The starting design is a 72-residue minibinder set against the biotin carboxyl carrier protein of acetyl-CoA carboxylase from Lachnospiraceae.

Target sequence: MELKDIKELLKAFDESESSYFSLKQDGVNIKLKKPSETVAVSVAPVAQADPVAMPQASAQAAQPVPAASTTEAEEPKEDTDGTKVLAPLVGVFYAAPTPEASAYVQVGDIVKEGQILCLIEAMKMMSEITAPKDGVIKKIYVKNQDVVGFEDPLFLIGD

Starting design: SPPKVFEIEIELEGPAGNNPKAVVERHMARLEAYVEFLRREYPGATIEILRVRVRVSKDEVKAELVFRLRIN

Computed backbone of the complex, before any changes:
């Protein structure tokens, strides 16, 4: 699948009467849609899309293999472990909006759900990573300009 | 007249190999190439990234990009 093929697909799709197109070829899956004026179709499929993220992400992200195994002190006190904020994509971590700006948050800061915590730069775009819940920043696992991988821990948010 | 809008989903999948992080980076670079190509071909258009998702299993890496292309 070459890059220029997608433009030809879009052109043919635009000229067609179809509102949906799907192609799968050699590990490349492309889906094209013309957003309809009706919203109902878009809403229903989204609701079922991501049950997978919950069942395994916590268990796998909690593999303590590198840091110390379930570490001596890890004791099963779950209520203060907090919620880990994981990198949703590979990229470069930035703690602040510019190199000269102060970081969005520091350890000990109180944050609110939806508050920006950092940026991850990928695809020439900055993705804002926000707090999934209210809480206090207990730990920051990465430093400014670190390359982060998928599901790398970024922050630990406690009560 | 109203602008033309397309919702585009591109998913790349392939073997994880010995270095899944490198495979993720390669998939992301390919997704970036698609977006950059479309920016060049539709210079007046707006591209809005709706979702970027990467899934890694022991044998496979999948990278998904969903974006909206608005051609004015």
């Amino acid at each position: 699948m070459e890059l220029k093929d997608i433009k030809e697909l879009l052109k043919a799709f635009d000229e067609s009467e179809s509102s949906y197109f799907s192609l799968k070829q050699d590990g490349v899956n492309i889906k094209l849609k013309k957003p309809s004026e009706t919203v109902a179709v878009s809403v229903a499929p989204v609701a079922q899309a991501d049950p997978v993220a919950m069942p395994q992400a916590s268990a796998q992200a909690a593999q303590p293999v590198p840091a110390a195994s379930t570490t001596e002190a890890e004791e099963p006190k779950e209520d203060t472990d907090g919620t880990k904020v994981l990198a949703p994509l590979v990229g470069v971590f930035y703690a602040a909006p510019t190199p000269e700006a102060s970081a969005y948050v520091q350890v000990g800061d109180i944050v609110k759900e939806g508050q920006i915590l950092c940026l991850i730069e990928a695809m020439k775009m900055m993705s804002e990573i926000t707090a999934p819940k209210d809480g206090v920043i207990k730990k920051i696992y990465v430093k400014n300009q670190d390359v982060v991988g998928f599901e790398d821990p970024l922050f630990l948010i406690g009560d | 007249s109203p602008p033309k809008v397309f919702e585009i989903e591109i998913e790349l999948e392939g073997p994880a190999g010995n270095n899944p992080k490198a495979v993720v980076e390669r998939h992301m670079a390919r997704l970036e190439a698609y977006v950059e190509f479309l920016r060049r071909e539709y210079p007046g258009a707006t591209i809005e990234i709706l979702r970027v998702r990467v899934r890694v299993s022991k044998d496979e890496v999948k990278a998904e990009l969903v974006f909206r292309l608005r051609i004015n």

The binder's first strand pairs with the target's backbone from Gly27 to Lys33, laying Phe6, Ile8, Ile10 and Leu12 against largely nonpolar surface. The binder's helix touches target Val90 and Met123, then runs along the target helix bearing Leu3, Ile6 and Lys7. Nothing here is measured: all structures and effects on binding are a model's predictions.

## Positions 8 and 11

How does I8L with E11G compare with the starting design? It probably matches it. On the first strand, Leu8 keeps target Leu10 and Leu32 and adds Ile6, while Gly11 retains only its backbone hydrogen bond to target Asn29. The pose shifts, trading some contacts for others, and neither mutation is kept.

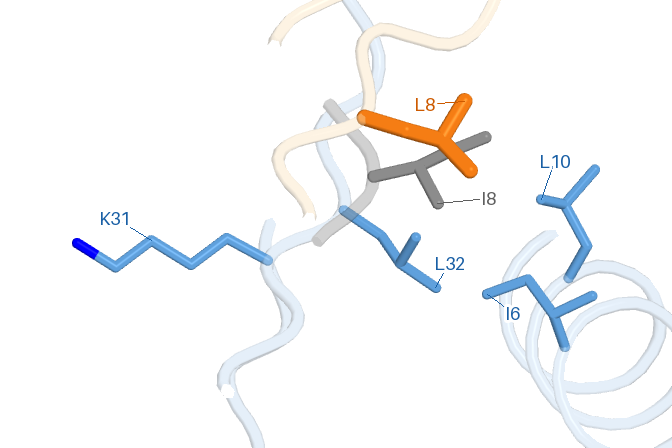
I8L near target Ile6, Leu10 and Leu32, with the old side chain gray, the new one orange and target residues blue. Throughout, dashed lines are the polar contacts of just the one model drawn; the text follows the consensus of the predictions, so the two can differ.

## Positions 13 and 37

Does the E13I, F37W variant bind more tightly than the parent sequence, the best design so far? No, it is predicted to bind less tightly, and has no reliable pose. Binder Glu13 had paired with target Gly27, and Phe37 had rested on the target helix. Tryptophan may be too bulky there, but either mutation could be responsible.

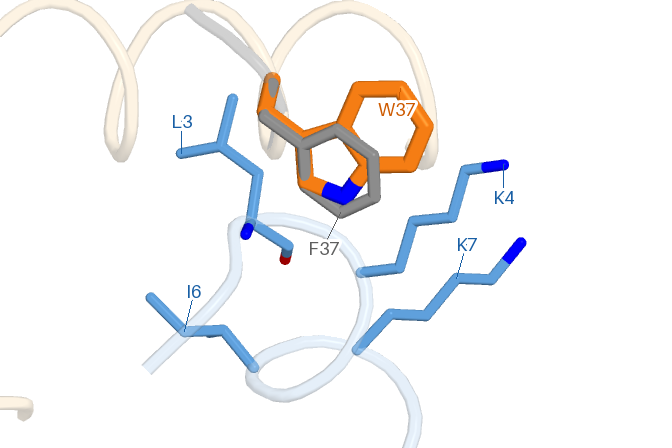
F37W with target Leu3, Lys4, Ile6 and Lys7.

## Position 9

Is the effect of E9N on affinity positive, negative or null? Null, the model predicts. Binder Asn9 keeps the backbone hydrogen bond to target Lys31 but gives up glutamate's packing against it, so that side-chain contact seems dispensable. The parent sequence stays.

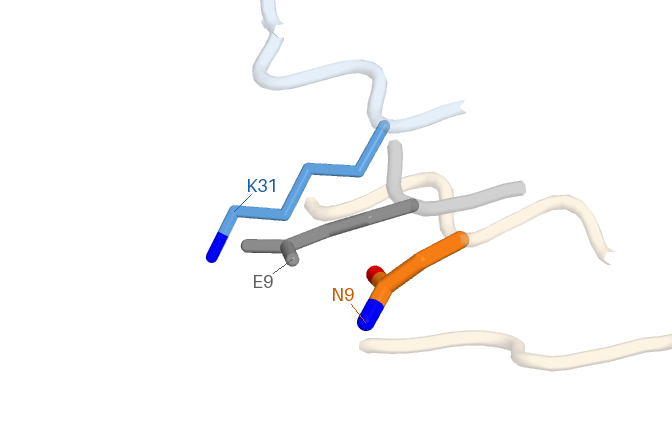
E9N beside target Lys31.

## Positions 7 and 28

Do E7R and M28Y make the association less stable? No, predicted stability is about the same. On the strand, Arg7 adds packing against target Lys33. On the helix, Tyr28 leaves target Met123 for Pro88 and Leu89, hydrogen-bonding to the Pro88 backbone. Gains and losses may cancel, and neither mutation is kept.

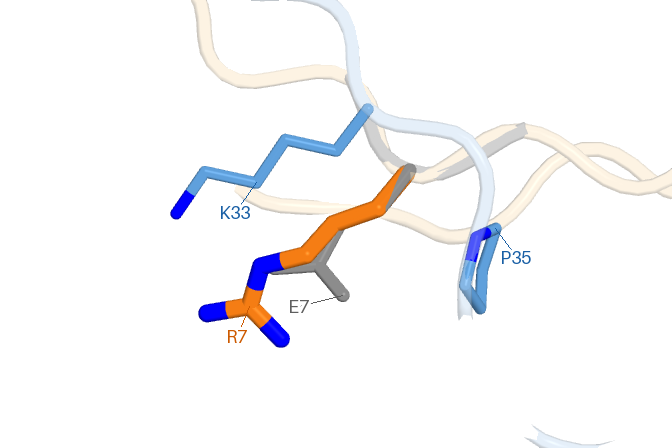
E7R with target Lys33 and Pro35, the old binder overlaid on the new pose.

## Positions 9, 21 and 24

How does the E9N, K21A, V24S variant fare? It probably outperforms the parent sequence, and all three mutations carry forward. Binder Lys21 had only grazed the target, whereas Ala21 packs on target Phe150. Ser24 trades valine's contact with target Val90 for a hydrogen bond to the Pro88 backbone. The pose shifts, bringing the binder's second strand against target Met125 and Glu128. Since E9N alone was neutral, the smaller helix residues plausibly allow a better fit.

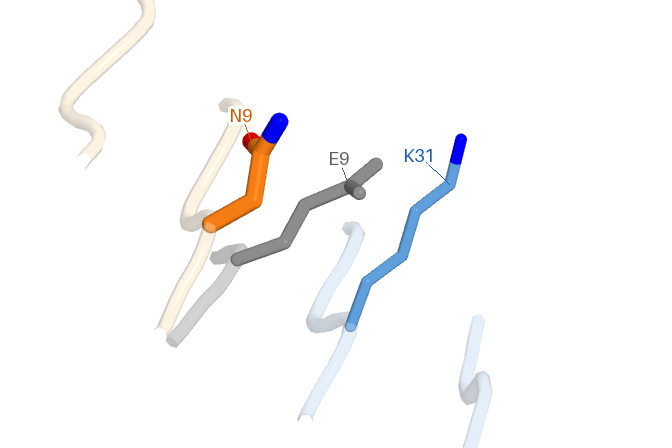
E9N next to target Lys31.

## Positions 4, 6 and 68

Do K4N, F6Q and R68I tighten binding? No, predicted binding is far weaker, with no dependable pose. Binder Lys4 had formed a salt bridge with target Asp14, and Phe6 had packed among target Leu10, Phe13, Asp14 and Lys34. Arg68 had no steady contact, so the loss likelier comes from removing the neighboring charge and ring.

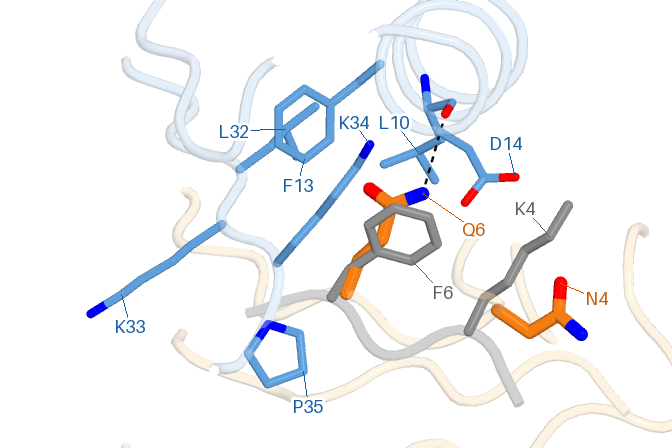
F6Q and K4N with target Leu10, Phe13, Asp14 and Lys34.

## Positions 12 and 45

Which way do L12N and A45E move affinity? The predicted effect is negative. Binder Leu12 packed on target Val28, which polar Asn12 hardly reaches. Loop position 45 makes no steady contact either way, pointing to the lost nonpolar packing as the likely cause.

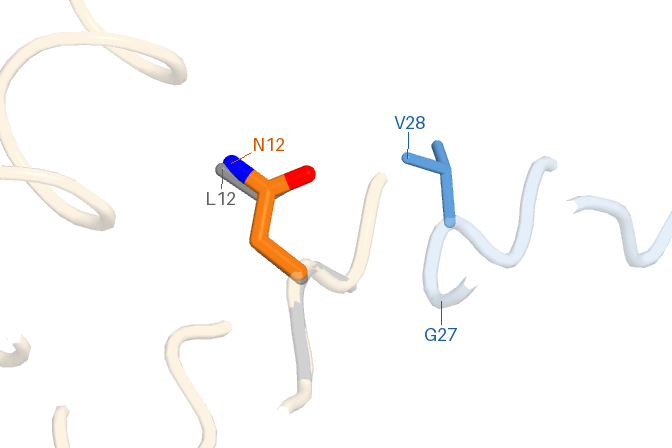
L12N with target Gly27 and Val28, the old binder overlaid on the new pose.

## Positions 10, 25 and 32

Do I10P, E25K and E32S destabilize the association? Yes, it is expected to be much less stable. Binder Pro10 loses isoleucine's packing on target Ile6 and Ile30, and proline generally distorts strands. On the helix, Lys25 finds no steady partner and Ser32 lets go of target Met123. The pose shifts, and the blame cannot be divided.

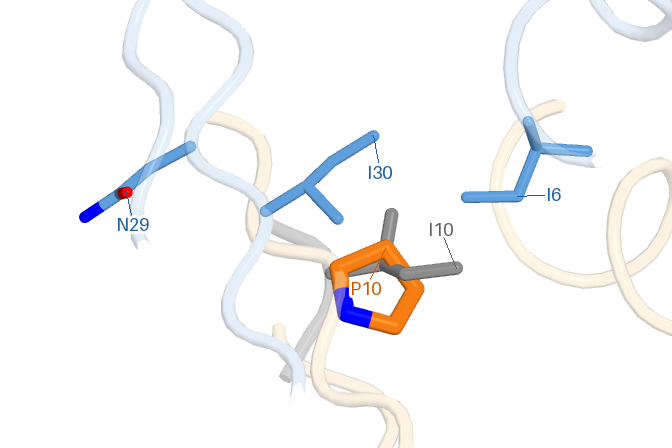
I10P with target Ile6, Asn29 and Ile30.

## Position 53

How does R53T compare with the parent sequence? It probably underperforms. On the second strand, Arg53 formed a salt bridge with target Glu128, which short, neutral threonine cannot replace. The pose shifts and binder Ser24 loses its hydrogen bond, suggesting that the arginine helps position this side of the interface.

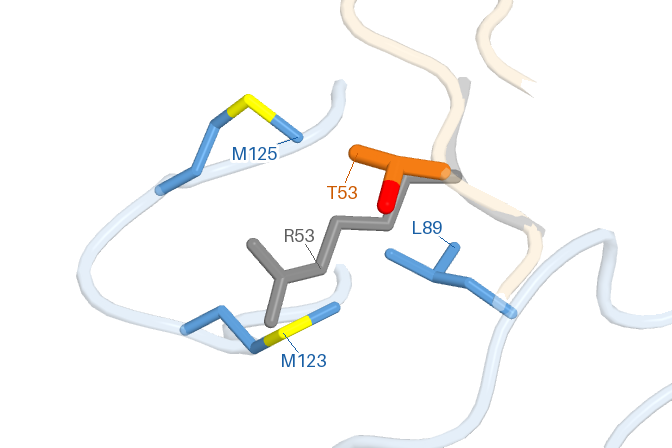
R53T with target Leu89, Met123 and Met125, the old binder overlaid on the new pose.

## Positions 24, 47 and 51

Does the S24D, I47L, R51L variant bind more tightly? No, less tightly, by prediction. Binder Asp24 loses the hydrogen bond to target Pro88, as expected of a side chain that cannot normally donate one. Leu51 abandons target Glu128, and binder Arg53's salt bridge goes too. Position 47 stays clear of the target.

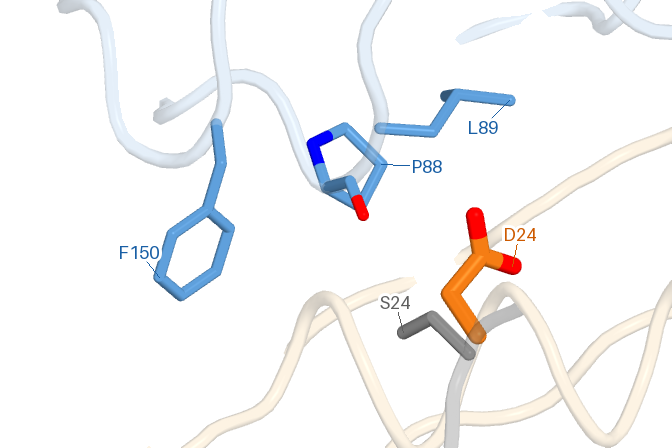
S24D with target Pro88, Leu89 and Phe150.

## Positions 12 and 52

What do L12Q and V52A do to affinity? The modelled effect is negative. Binder Gln12, like asparagine earlier, only brushes target Val28. Ala52 keeps target Met125 but loses valine's packing on Ser127 and backbone bond to Glu128, and the pose shifts. Both positions seem to favor substantial nonpolar side chains.

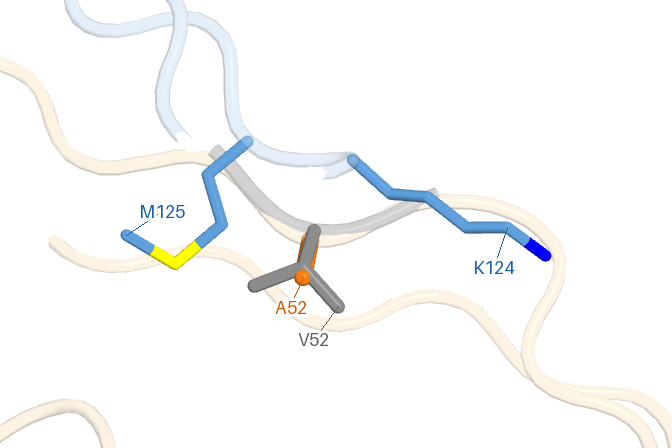
V52A with target Lys124 and Met125, the old binder overlaid on the new pose.

## Positions 6, 20 and 30

Do F6I, P20Y and R30H make the complex less stable? Yes, far less in the prediction, and no convincing pose emerges. Binder Pro20 had packed on target Phe150, while Arg30 was peripheral. Isoleucine may not fill the space of binder Phe6's ring, though the other mutations could contribute.

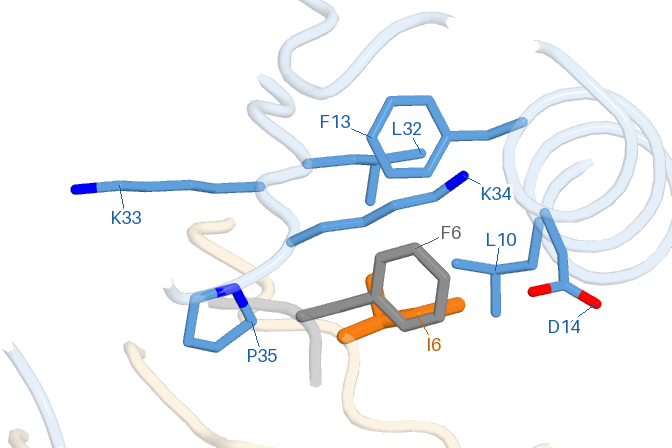
F6I with target Leu10, Phe13, Asp14 and Lys34.

## Positions 6, 11 and 48

How does the F6D, E11D, E48D variant measure up? It probably falls far below the parent sequence, and its pose is uncertain. Binder Glu11 had hydrogen-bonded to target Asn29, while Glu48 had no steady partner. Asp6 would put a negative charge beside target Leu10, Phe13 and Asp14, a likely mismatch.

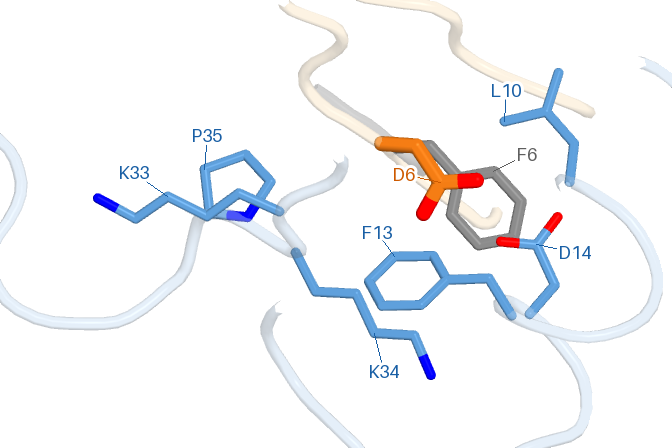
F6D with target Leu10, Phe13, Asp14 and Lys34.

## Position 25

Does the E25M variant bind more tightly? Yes, the model predicts, and it becomes the parent sequence. On the helix, Glu25 merely skimmed target Val90, whereas Met25 packs on target Leu89 and Met123. A long, flexible, uncharged side chain appears to suit this greasy patch.

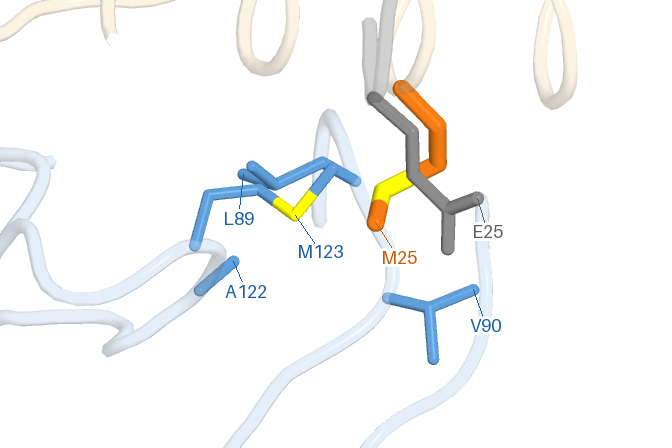
E25M with target Leu89, Val90, Ala122 and Met123.

## Positions 25 and 41

Is the effect of M25V with E41D positive, negative or null? Strongly negative, as computed. Binder Val25 loses both target Leu89 and Met123, while Asp41 preserves the salt bridge to target Lys7. This suggests that position 25 needs reach as well as hydrophobicity.

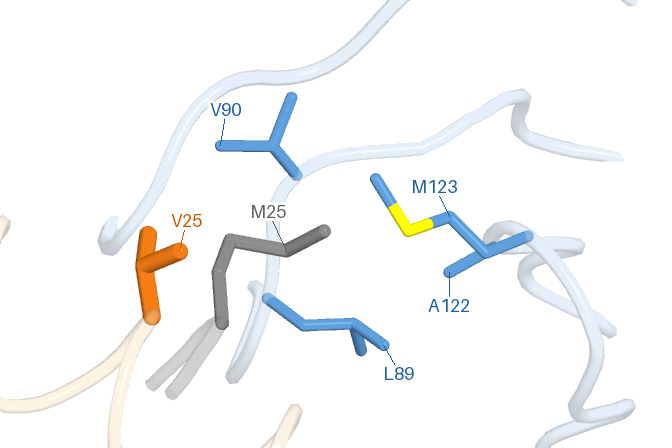
M25V with target Leu89, Val90, Ala122 and Met123.

## Positions 9, 29 and 38

Do N9G, A29V and L38A weaken the association? Yes, predicted stability falls. Binder Gly9 keeps its backbone bond to target Lys31 and Val29 gains packing on target Met123, but Ala38 loses target Ile6. Binder Ile8, Ile10 and Met25 also shed contacts, so the cost may be spread across several sites.

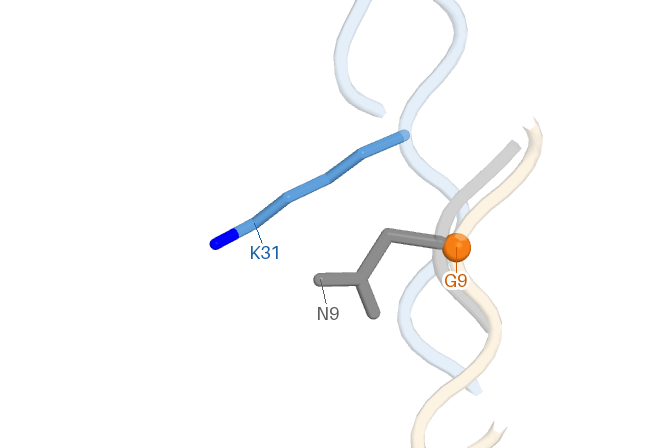
N9G beside target Lys31.

## Positions 13 and 24

How do E13W and S24M compare with the parent sequence? They probably underperform it by a wide margin. Binder Trp13 spreads over more of the target strand but forfeits glutamate's salt bridge with target Lys24. Binder Met24 loses the hydrogen bond to target Pro88, and Met25 comes off its patch. The added bulk apparently cannot repay these losses.

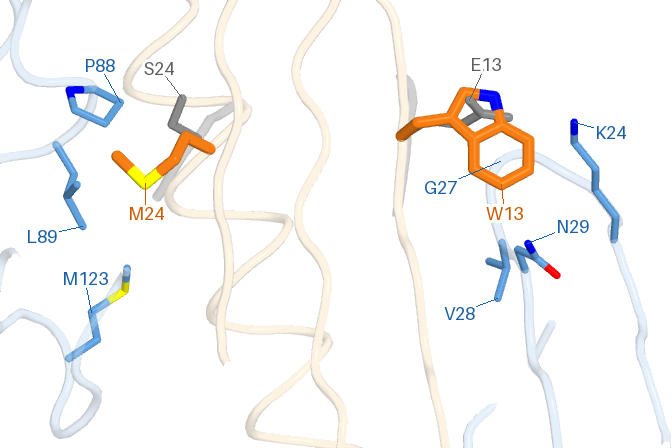
E13W and S24M with target Lys24, Gly27, Val28, Asn29, Pro88 and Leu89.

## Positions 29 and 52

Does the A29I, V52F variant hold the target more tightly? No, binding is expected to loosen. Binder Ile29 gains packing on target Met123 and Phe52 keeps valine's contacts, yet binder Met25 loses both partners and Met28 loses target Met125. The larger side chains may crowd out those methionines.

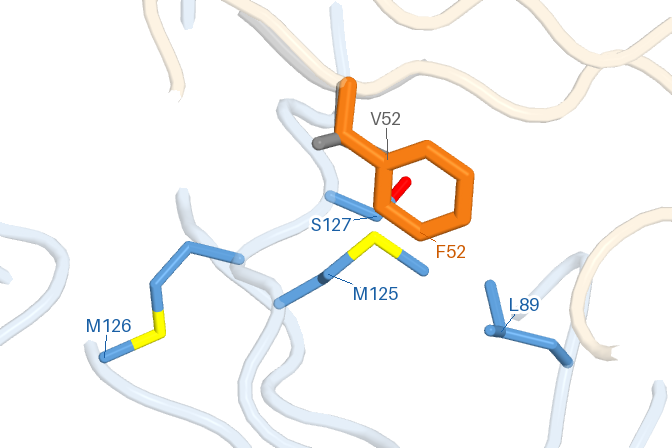
V52F with target Leu89, Met125, Met126 and Ser127.

## Positions 7 and 32

What is the effect of E7F and E32R on affinity? Positive, by prediction, and both are kept. Binder Phe7 retains the backbone bond to target Lys33 and adds packing on Pro35. Arg32 gives up glutamate's salt bridge with target Lys124, but hydrogen-bonds to the Met123 backbone and lies along Met123, Lys124 and Met125. These gains seem to outweigh placing like charges together, though neither mutation is tested alone.

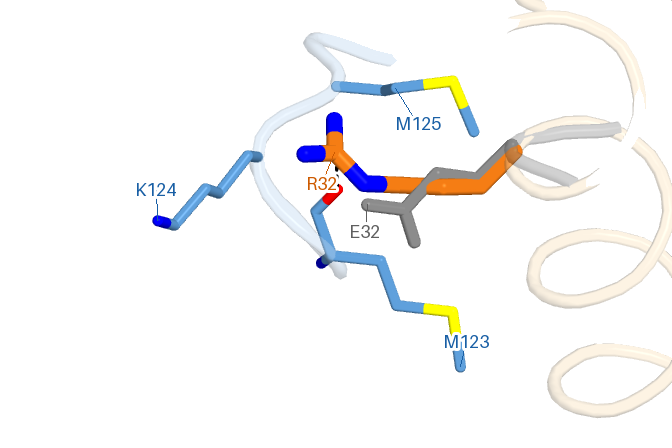
E32R with target Met123, Lys124 and Met125.

## What the target favors

The best design carries E7F, E9N, K21A, V24S, E25M and E32R. It is predicted to bind far better than the start, with a confidently modelled interface.

Final design: SPPKVFFINIELEGPAGNNPAAVSMRHMARLRAYVEFLRREYPGATIEILRVRVRVSKDEVKAELVFRLRIN

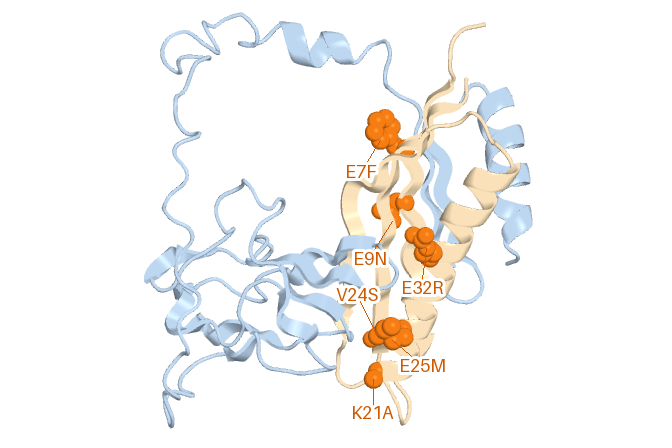
The final complex, target pale blue and binder pale orange, with mutated side chains as orange spheres.

The predictions favor a regular binder strand paired with target Gly27 through Lys33, with aromatic Phe6 and nonpolar side chains at 8, 10 and 12. Binder Phe37 and Leu38 cover the target helix. Near the target's Pro88 and Met123 loops, the preferred binder has small residues at 21 and 29, a small hydrogen-bond donor at 24, a long nonpolar side chain at 25 and valine at 52. Phe7 and Arg32 help as a pair. Binder Arg53 should keep its salt bridge to target Glu128, and Lys4, Glu13 and Glu41 supply further charge pairs.

The predictions disfavor replacing binder Phe6, putting proline at 10 or polar residues at 12, shortening Met25, and adding bulk around it. Most of these warnings come from combined mutations, so the evidence is firmest for Met25 and Arg53, each tested singly.